The target is a bacterial NTP pyrophosphohydrolase MazG-like domain-containing protein.

Target sequence: MNKKTVSINELIKVCYAIARSKGWWDRRRSDAELIALMHSELSEALEALREHKPKEELAEELADCCIRIFDYCGRKKIDLERAILKKIEKNKNRPYRHGNKKY

Starting minibinder: SEKEAYDKIFLGLFVDEIKIFIKISGIMEKETEDPEIKQEFLDLKNALKELLKEGEAGGDLDEIVKEFRRLEKEVIKVAEKAGEAAQ

All structures and binding outcomes here were predicted from modeled complexes, not measured.

## Round 1: I24L

With I24L, binding was predicted to be better. On binder helix 1, isoleucine had touched only target A36, whereas leucine also reached A32 and I35. Branching farther from the backbone probably suited this hydrophobic patch. Binder E17 also gained a hydrogen bond to target H39. This variant became the working design.

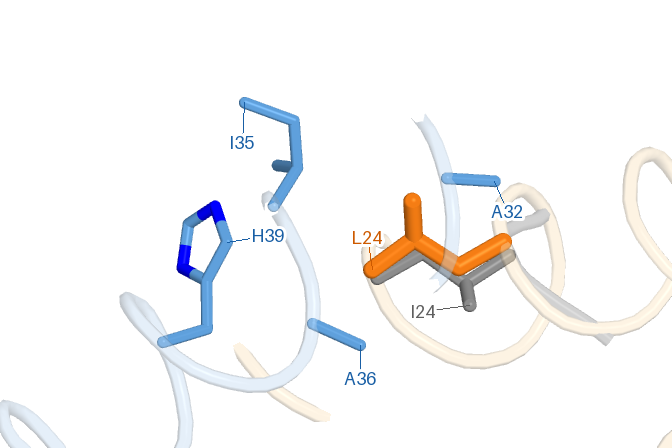
I24L beside target A32, I35, A36 and H39, with the old side chain gray, the new one orange and target residues blue. The close-ups each come from a single predicted structure, whose polar contacts are dashed; the discussion ignores those that don't recur across predictions.

## Round 2: E31A

Should E31A be adopted, the prediction went, the target would be held more weakly. The binder's glutamate had hydrogen-bonded to S30 in a target loop. Alanine's side chain cannot do that and made no lasting contact, which likely explained the loss. E31 stayed.

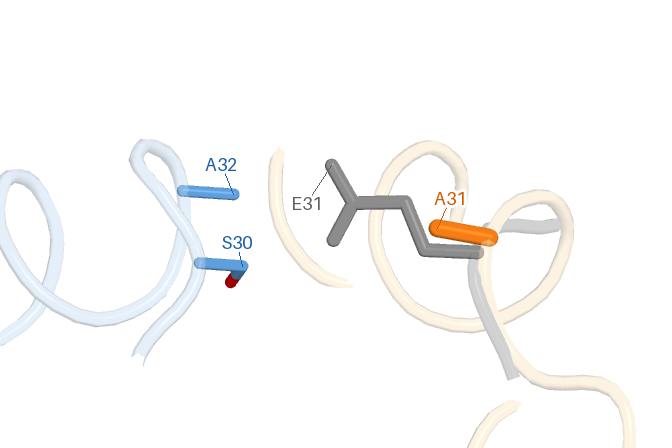
E31A with target S30 and A32.

## Round 3: L13K/E80D

The L13K/E80D variant seemed, in the model, to bind about as strongly as the working design. Lysine kept leucine's contact with target L46. On binder helix 3, aspartate traded contact with target R27 for salt bridges to R27 and R29, but sat near the target's negative E33. Attraction and repulsion may have canceled. Neither swap was kept.

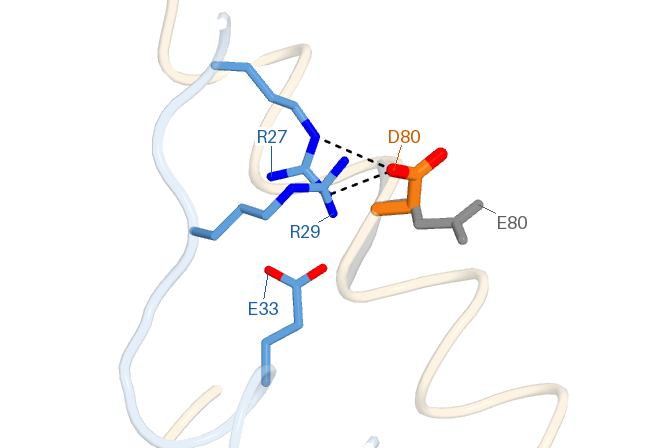
E80D among target R27, R29 and E33.

## Round 4: E31H/D62W

The predicted effect of E31H/D62W was a far looser hold. Histidine lost the hydrogen bond to target S30, while tryptophan gave up a salt bridge with target R50 and only grazed R50 and E51. Losing two polar anchors plausibly cost more than losing one had in round 2. Both swaps were dropped.

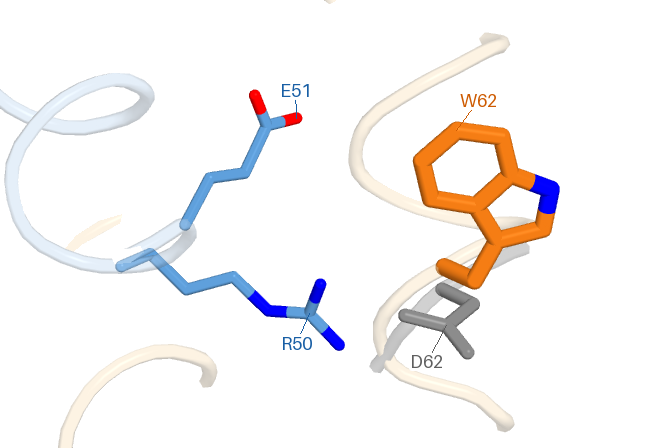
D62W near target R50 and E51.

## Round 5: F10N/F14V/F68T

When F10N/F14V/F68T was introduced, the modeled complex was much weaker and could not be positioned reliably. Binder F10 had covered target L46, L49 and R50, F14 had rested against L46, and F68 had only brushed S43. Removing three rings may have stripped hydrophobic cover or disturbed the binder's fold. The variant was discarded.

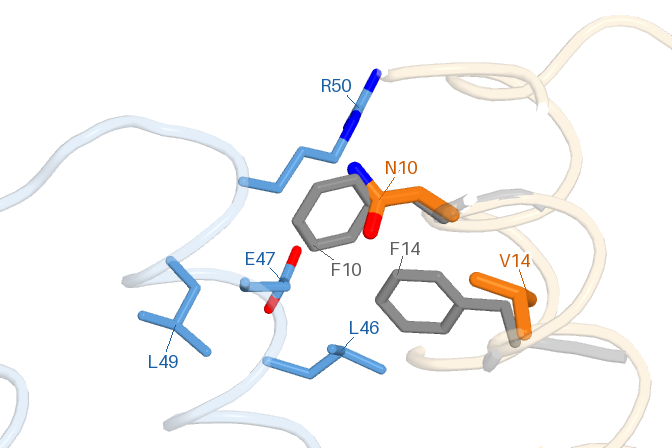
F10N/F14V laid onto the earlier design's pose, with target L46, E47, L49 and R50.

## Round 6: Q87R

On this prediction, Q87R made little difference to binding. At the binder's tail, arginine lay against target R27 as glutamine had. A chain end may be mobile enough to keep the like charges apart. Q87 was retained.

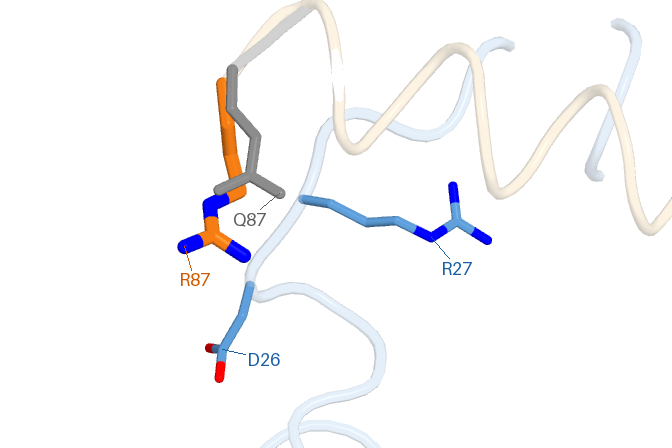
Q87R beside target D26 and R27.

## Round 7: F68Y

If F68Y was made, predicted binding was comparable. Either ring only skimmed target S43, so the added hydroxyl apparently found nothing useful to do. The working design kept F68.

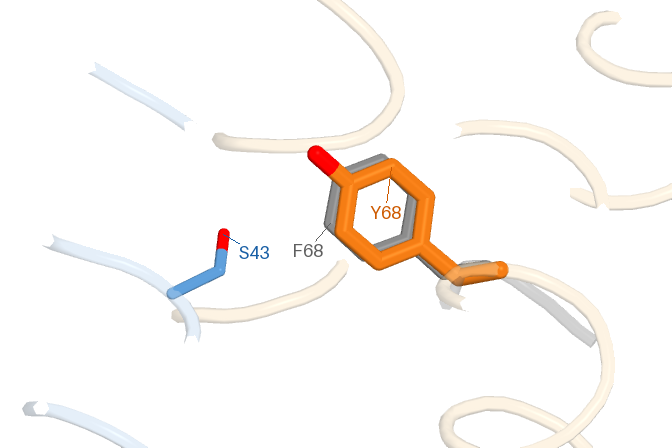
F68Y near target S43.

## Round 8: F10I/E72T

With F10I/E72T, the target was expected to be held far more weakly. Isoleucine kept target R50 but lost L46 and L49. Threonine, probably too short, lost glutamate's contact with target S40 and its hydrogen bond to S43. Binder Y6, E17 and V65 also lost interactions, suggesting a wider loosening that could not be pinned on either swap. Neither was kept.

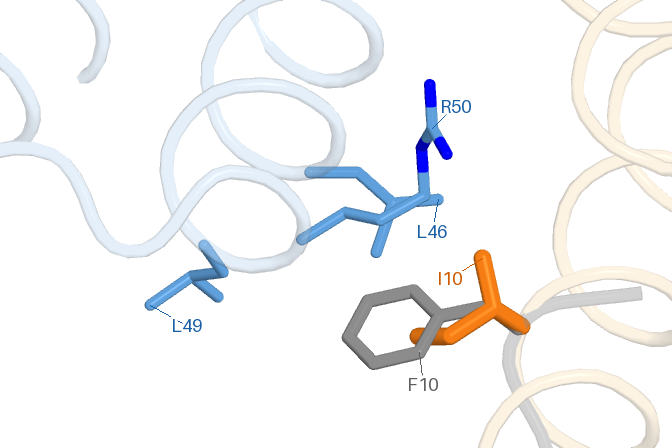
F10I with target L46, L49 and R50.

## Round 9: F14L/R69K

It seemed from the model that F14L/R69K bound much less strongly than the working design. Leucine no longer held target L46. Binder R69 had lain along target S43, E44 and E47, forming salt bridges with both glutamates, which lysine scarcely reached. Lysine keeps the charge but lacks the broad guanidinium group that can span two carboxylates. Binder E72 also ended up near target E44, a like charge. The pair was rejected.

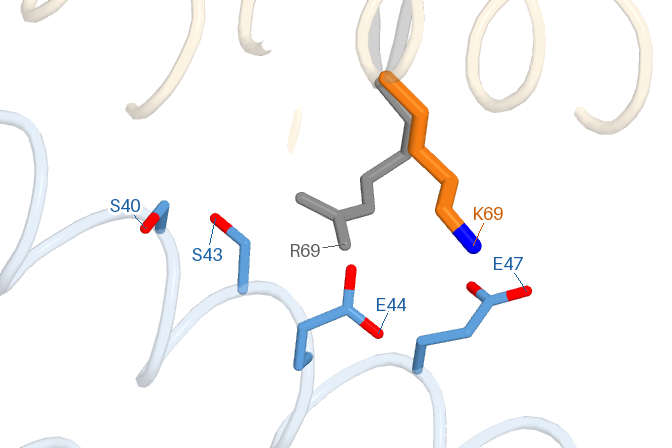
R69K with target S40, S43, E44 and E47.

## Round 10: F10A/R69K/A79F

The computed effect of F10A/R69K/A79F was a much looser hold, with no dependable binding geometry. The swaps removed the ring over target L46 and L49, replaced the bridging arginine, and added bulk where alanine had met target E33. Any of these could have contributed, and none was carried forward.

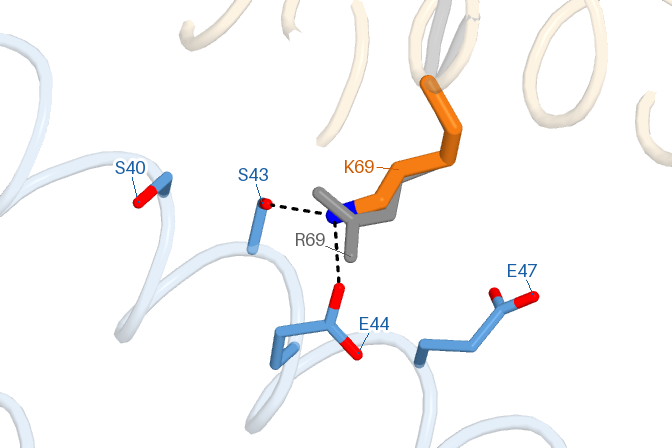
R69K and target S40, S43, E44 and E47.

## Round 11: F10L/E72R/Q87F

When F10L/E72R/Q87F was introduced, the predicted complex was far weaker. Leucine lost target L49, while phenylalanine at the tail still met R27. The new arginine lost the hydrogen bond to target S43 but formed salt bridges with E44 and E47, and binder K73 also paired with E44. Meanwhile, binder R69 lost packing against S43 and E44, and E17 switched from target H39 to S43. The extra salt bridges apparently could not offset these disruptions, and the variant was set aside.

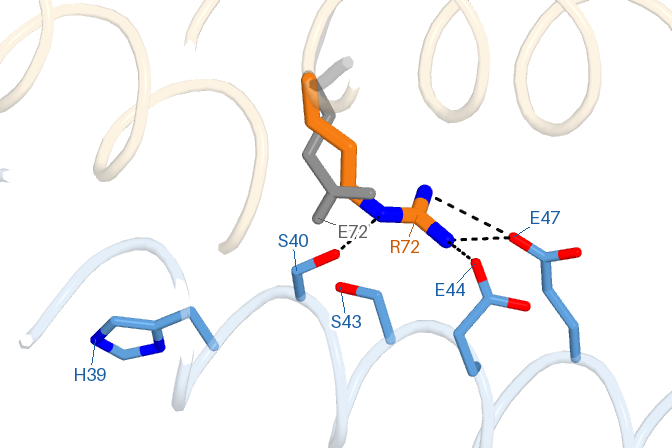
E72R among target H39, S40, S43, E44 and E47.

## Round 12: F21P/E72H

On this prediction, F21P/E72H made binding much weaker, leaving the binder's placement uncertain. F21 had covered target A36 and H39, and E72 had engaged S40 and S43. Proline lacks the backbone hydrogen a helix needs and may have distorted helix 1, though its effect could not be separated from histidine's. Both were dropped.

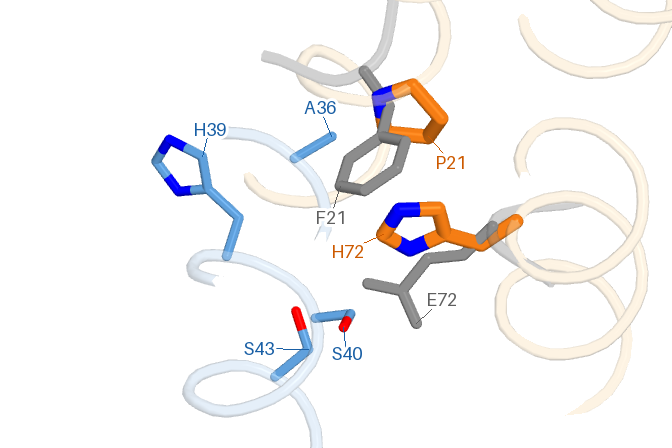
F21P/E72H with target A36, H39, S40 and S43.

## Round 13: I20V/F21M/I76L

If I20V/F21M/I76L was made, binding was expected to be better. Valine still touched target H39, methionine kept A36 but lost H39, and leucine met A36 and L37 as isoleucine had. Binder R69 lost some packing against target E44. These contacts did not explain the gain, although the hydrophobic side chains may have fitted together more comfortably. All three swaps entered the working design.

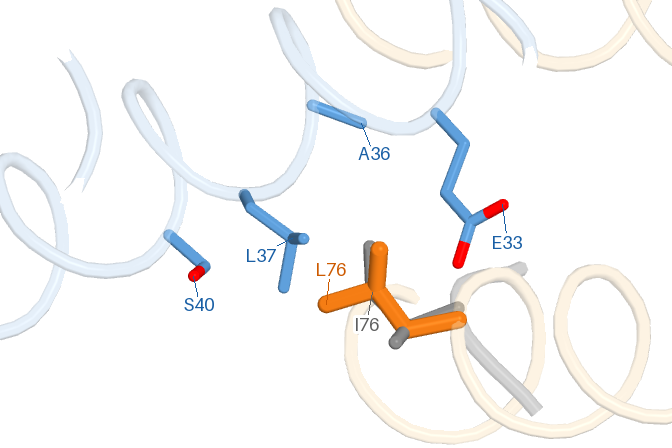
I76L with target E33, A36, L37 and S40.

## Round 14: Y6R/L13A

With Y6R/L13A adopted, the target was predicted to be held more tightly. Arginine preserved tyrosine's hydrogen bonds to target H52 and the backbone of L49 and R50, though it no longer rested against R50. Alanine still touched target L46. Arginine suits exposed backbone carbonyls and alanine favors helices, but no new contact accounted for the improvement. Both swaps joined the working design.

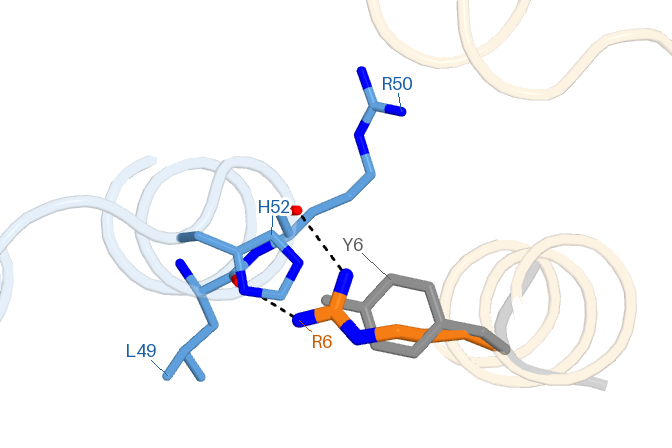
Y6R beside target L49, R50 and H52.

## Round 15: M21Q/E31P

The M21Q/E31P variant appeared, by prediction, to bind far less strongly than the working design. Polar glutamine hardly reached target A36, and proline lost the S30 hydrogen bond and may have strained helix 1. Binder E80 gained a salt bridge with target R29 but also neared the like-charged E33. Neither swap was kept.

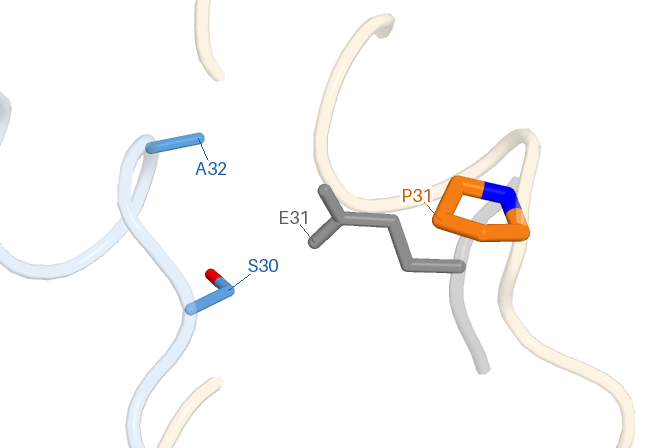
E31P near target S30 and A32.

## Round 16: L24F/R69L

The modeled effect of L24F/R69L was a far looser hold. Phenylalanine touched target E33 in place of I35, while binder M28 lost target A32 and E33, and E31 lost its bond to S30. The ring may have pushed that end of the helix away. Leucine at binder position 69 still touched target E47 but forfeited both salt bridges. The working design stood.

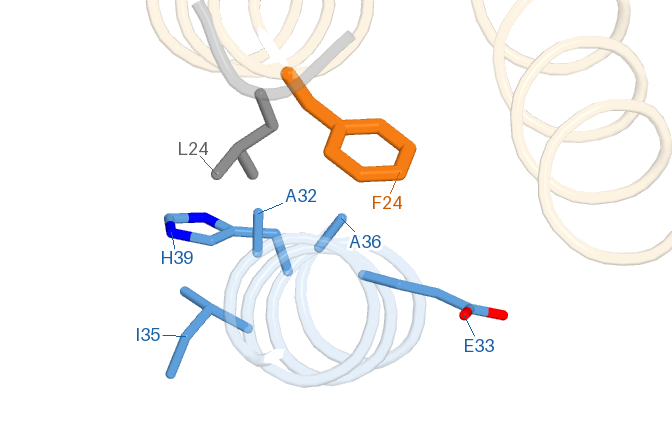
L24F with target A32, E33, I35, A36 and H39.

## The final design and what the predictions favor

The best design came from round 14 and carried Y6R/L13A/I20V/F21M/L24 in helix 1, the leucine dating from round 1, plus I76L in helix 3. It was predicted to bind far better than the starting design, with a confidently modeled interface.

Final sequence: SEKEARDKIFLGAFVDEIKVMIKLSGIMEKETEDPEIKQEFLDLKNALKELLKEGEAGGDLDEIVKEFRRLEKEVLKVAEKAGEAAQ

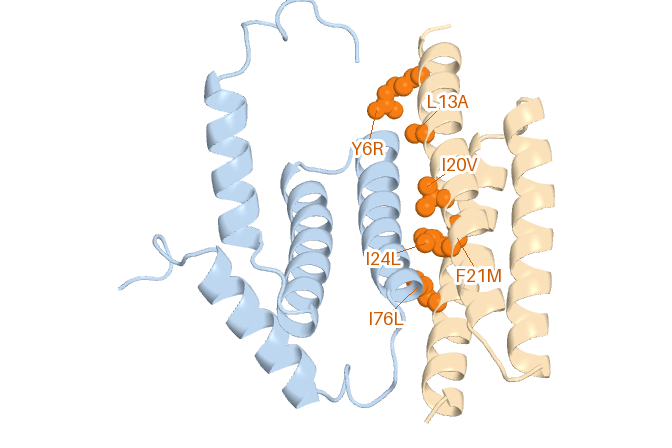
The final complex, with the target pale blue, the binder pale orange and side chains that differ from the start shown as orange spheres.

The predictions favor hydrophobic side chains over two target patches. Binder F10 and F14 covered the region around target L46, while moderately sized V20, M21, L24 and L76 covered the stretch from target A32 to H39. Of these, only leucine at position 24 was shown to help on its own.

They also favor well-placed polar partners: binder R6 at target H52 and the neighboring backbone, E31 at target S30, D62 at R50, R69 across E44 and E47, and E72 at S43. Only E31 was tested alone. Binder positions 13, 68, 80 and 87 tolerated the swaps that left predicted binding unchanged.

The changes to avoid, judging mostly from combined swaps, are shrinking binder F10 or F14, replacing R69 even with lysine, removing the acids at 31, 62 or 72, enlarging L24, and putting glutamine at 21 or proline in helix 1. Added salt bridges did not by themselves guarantee better predicted binding.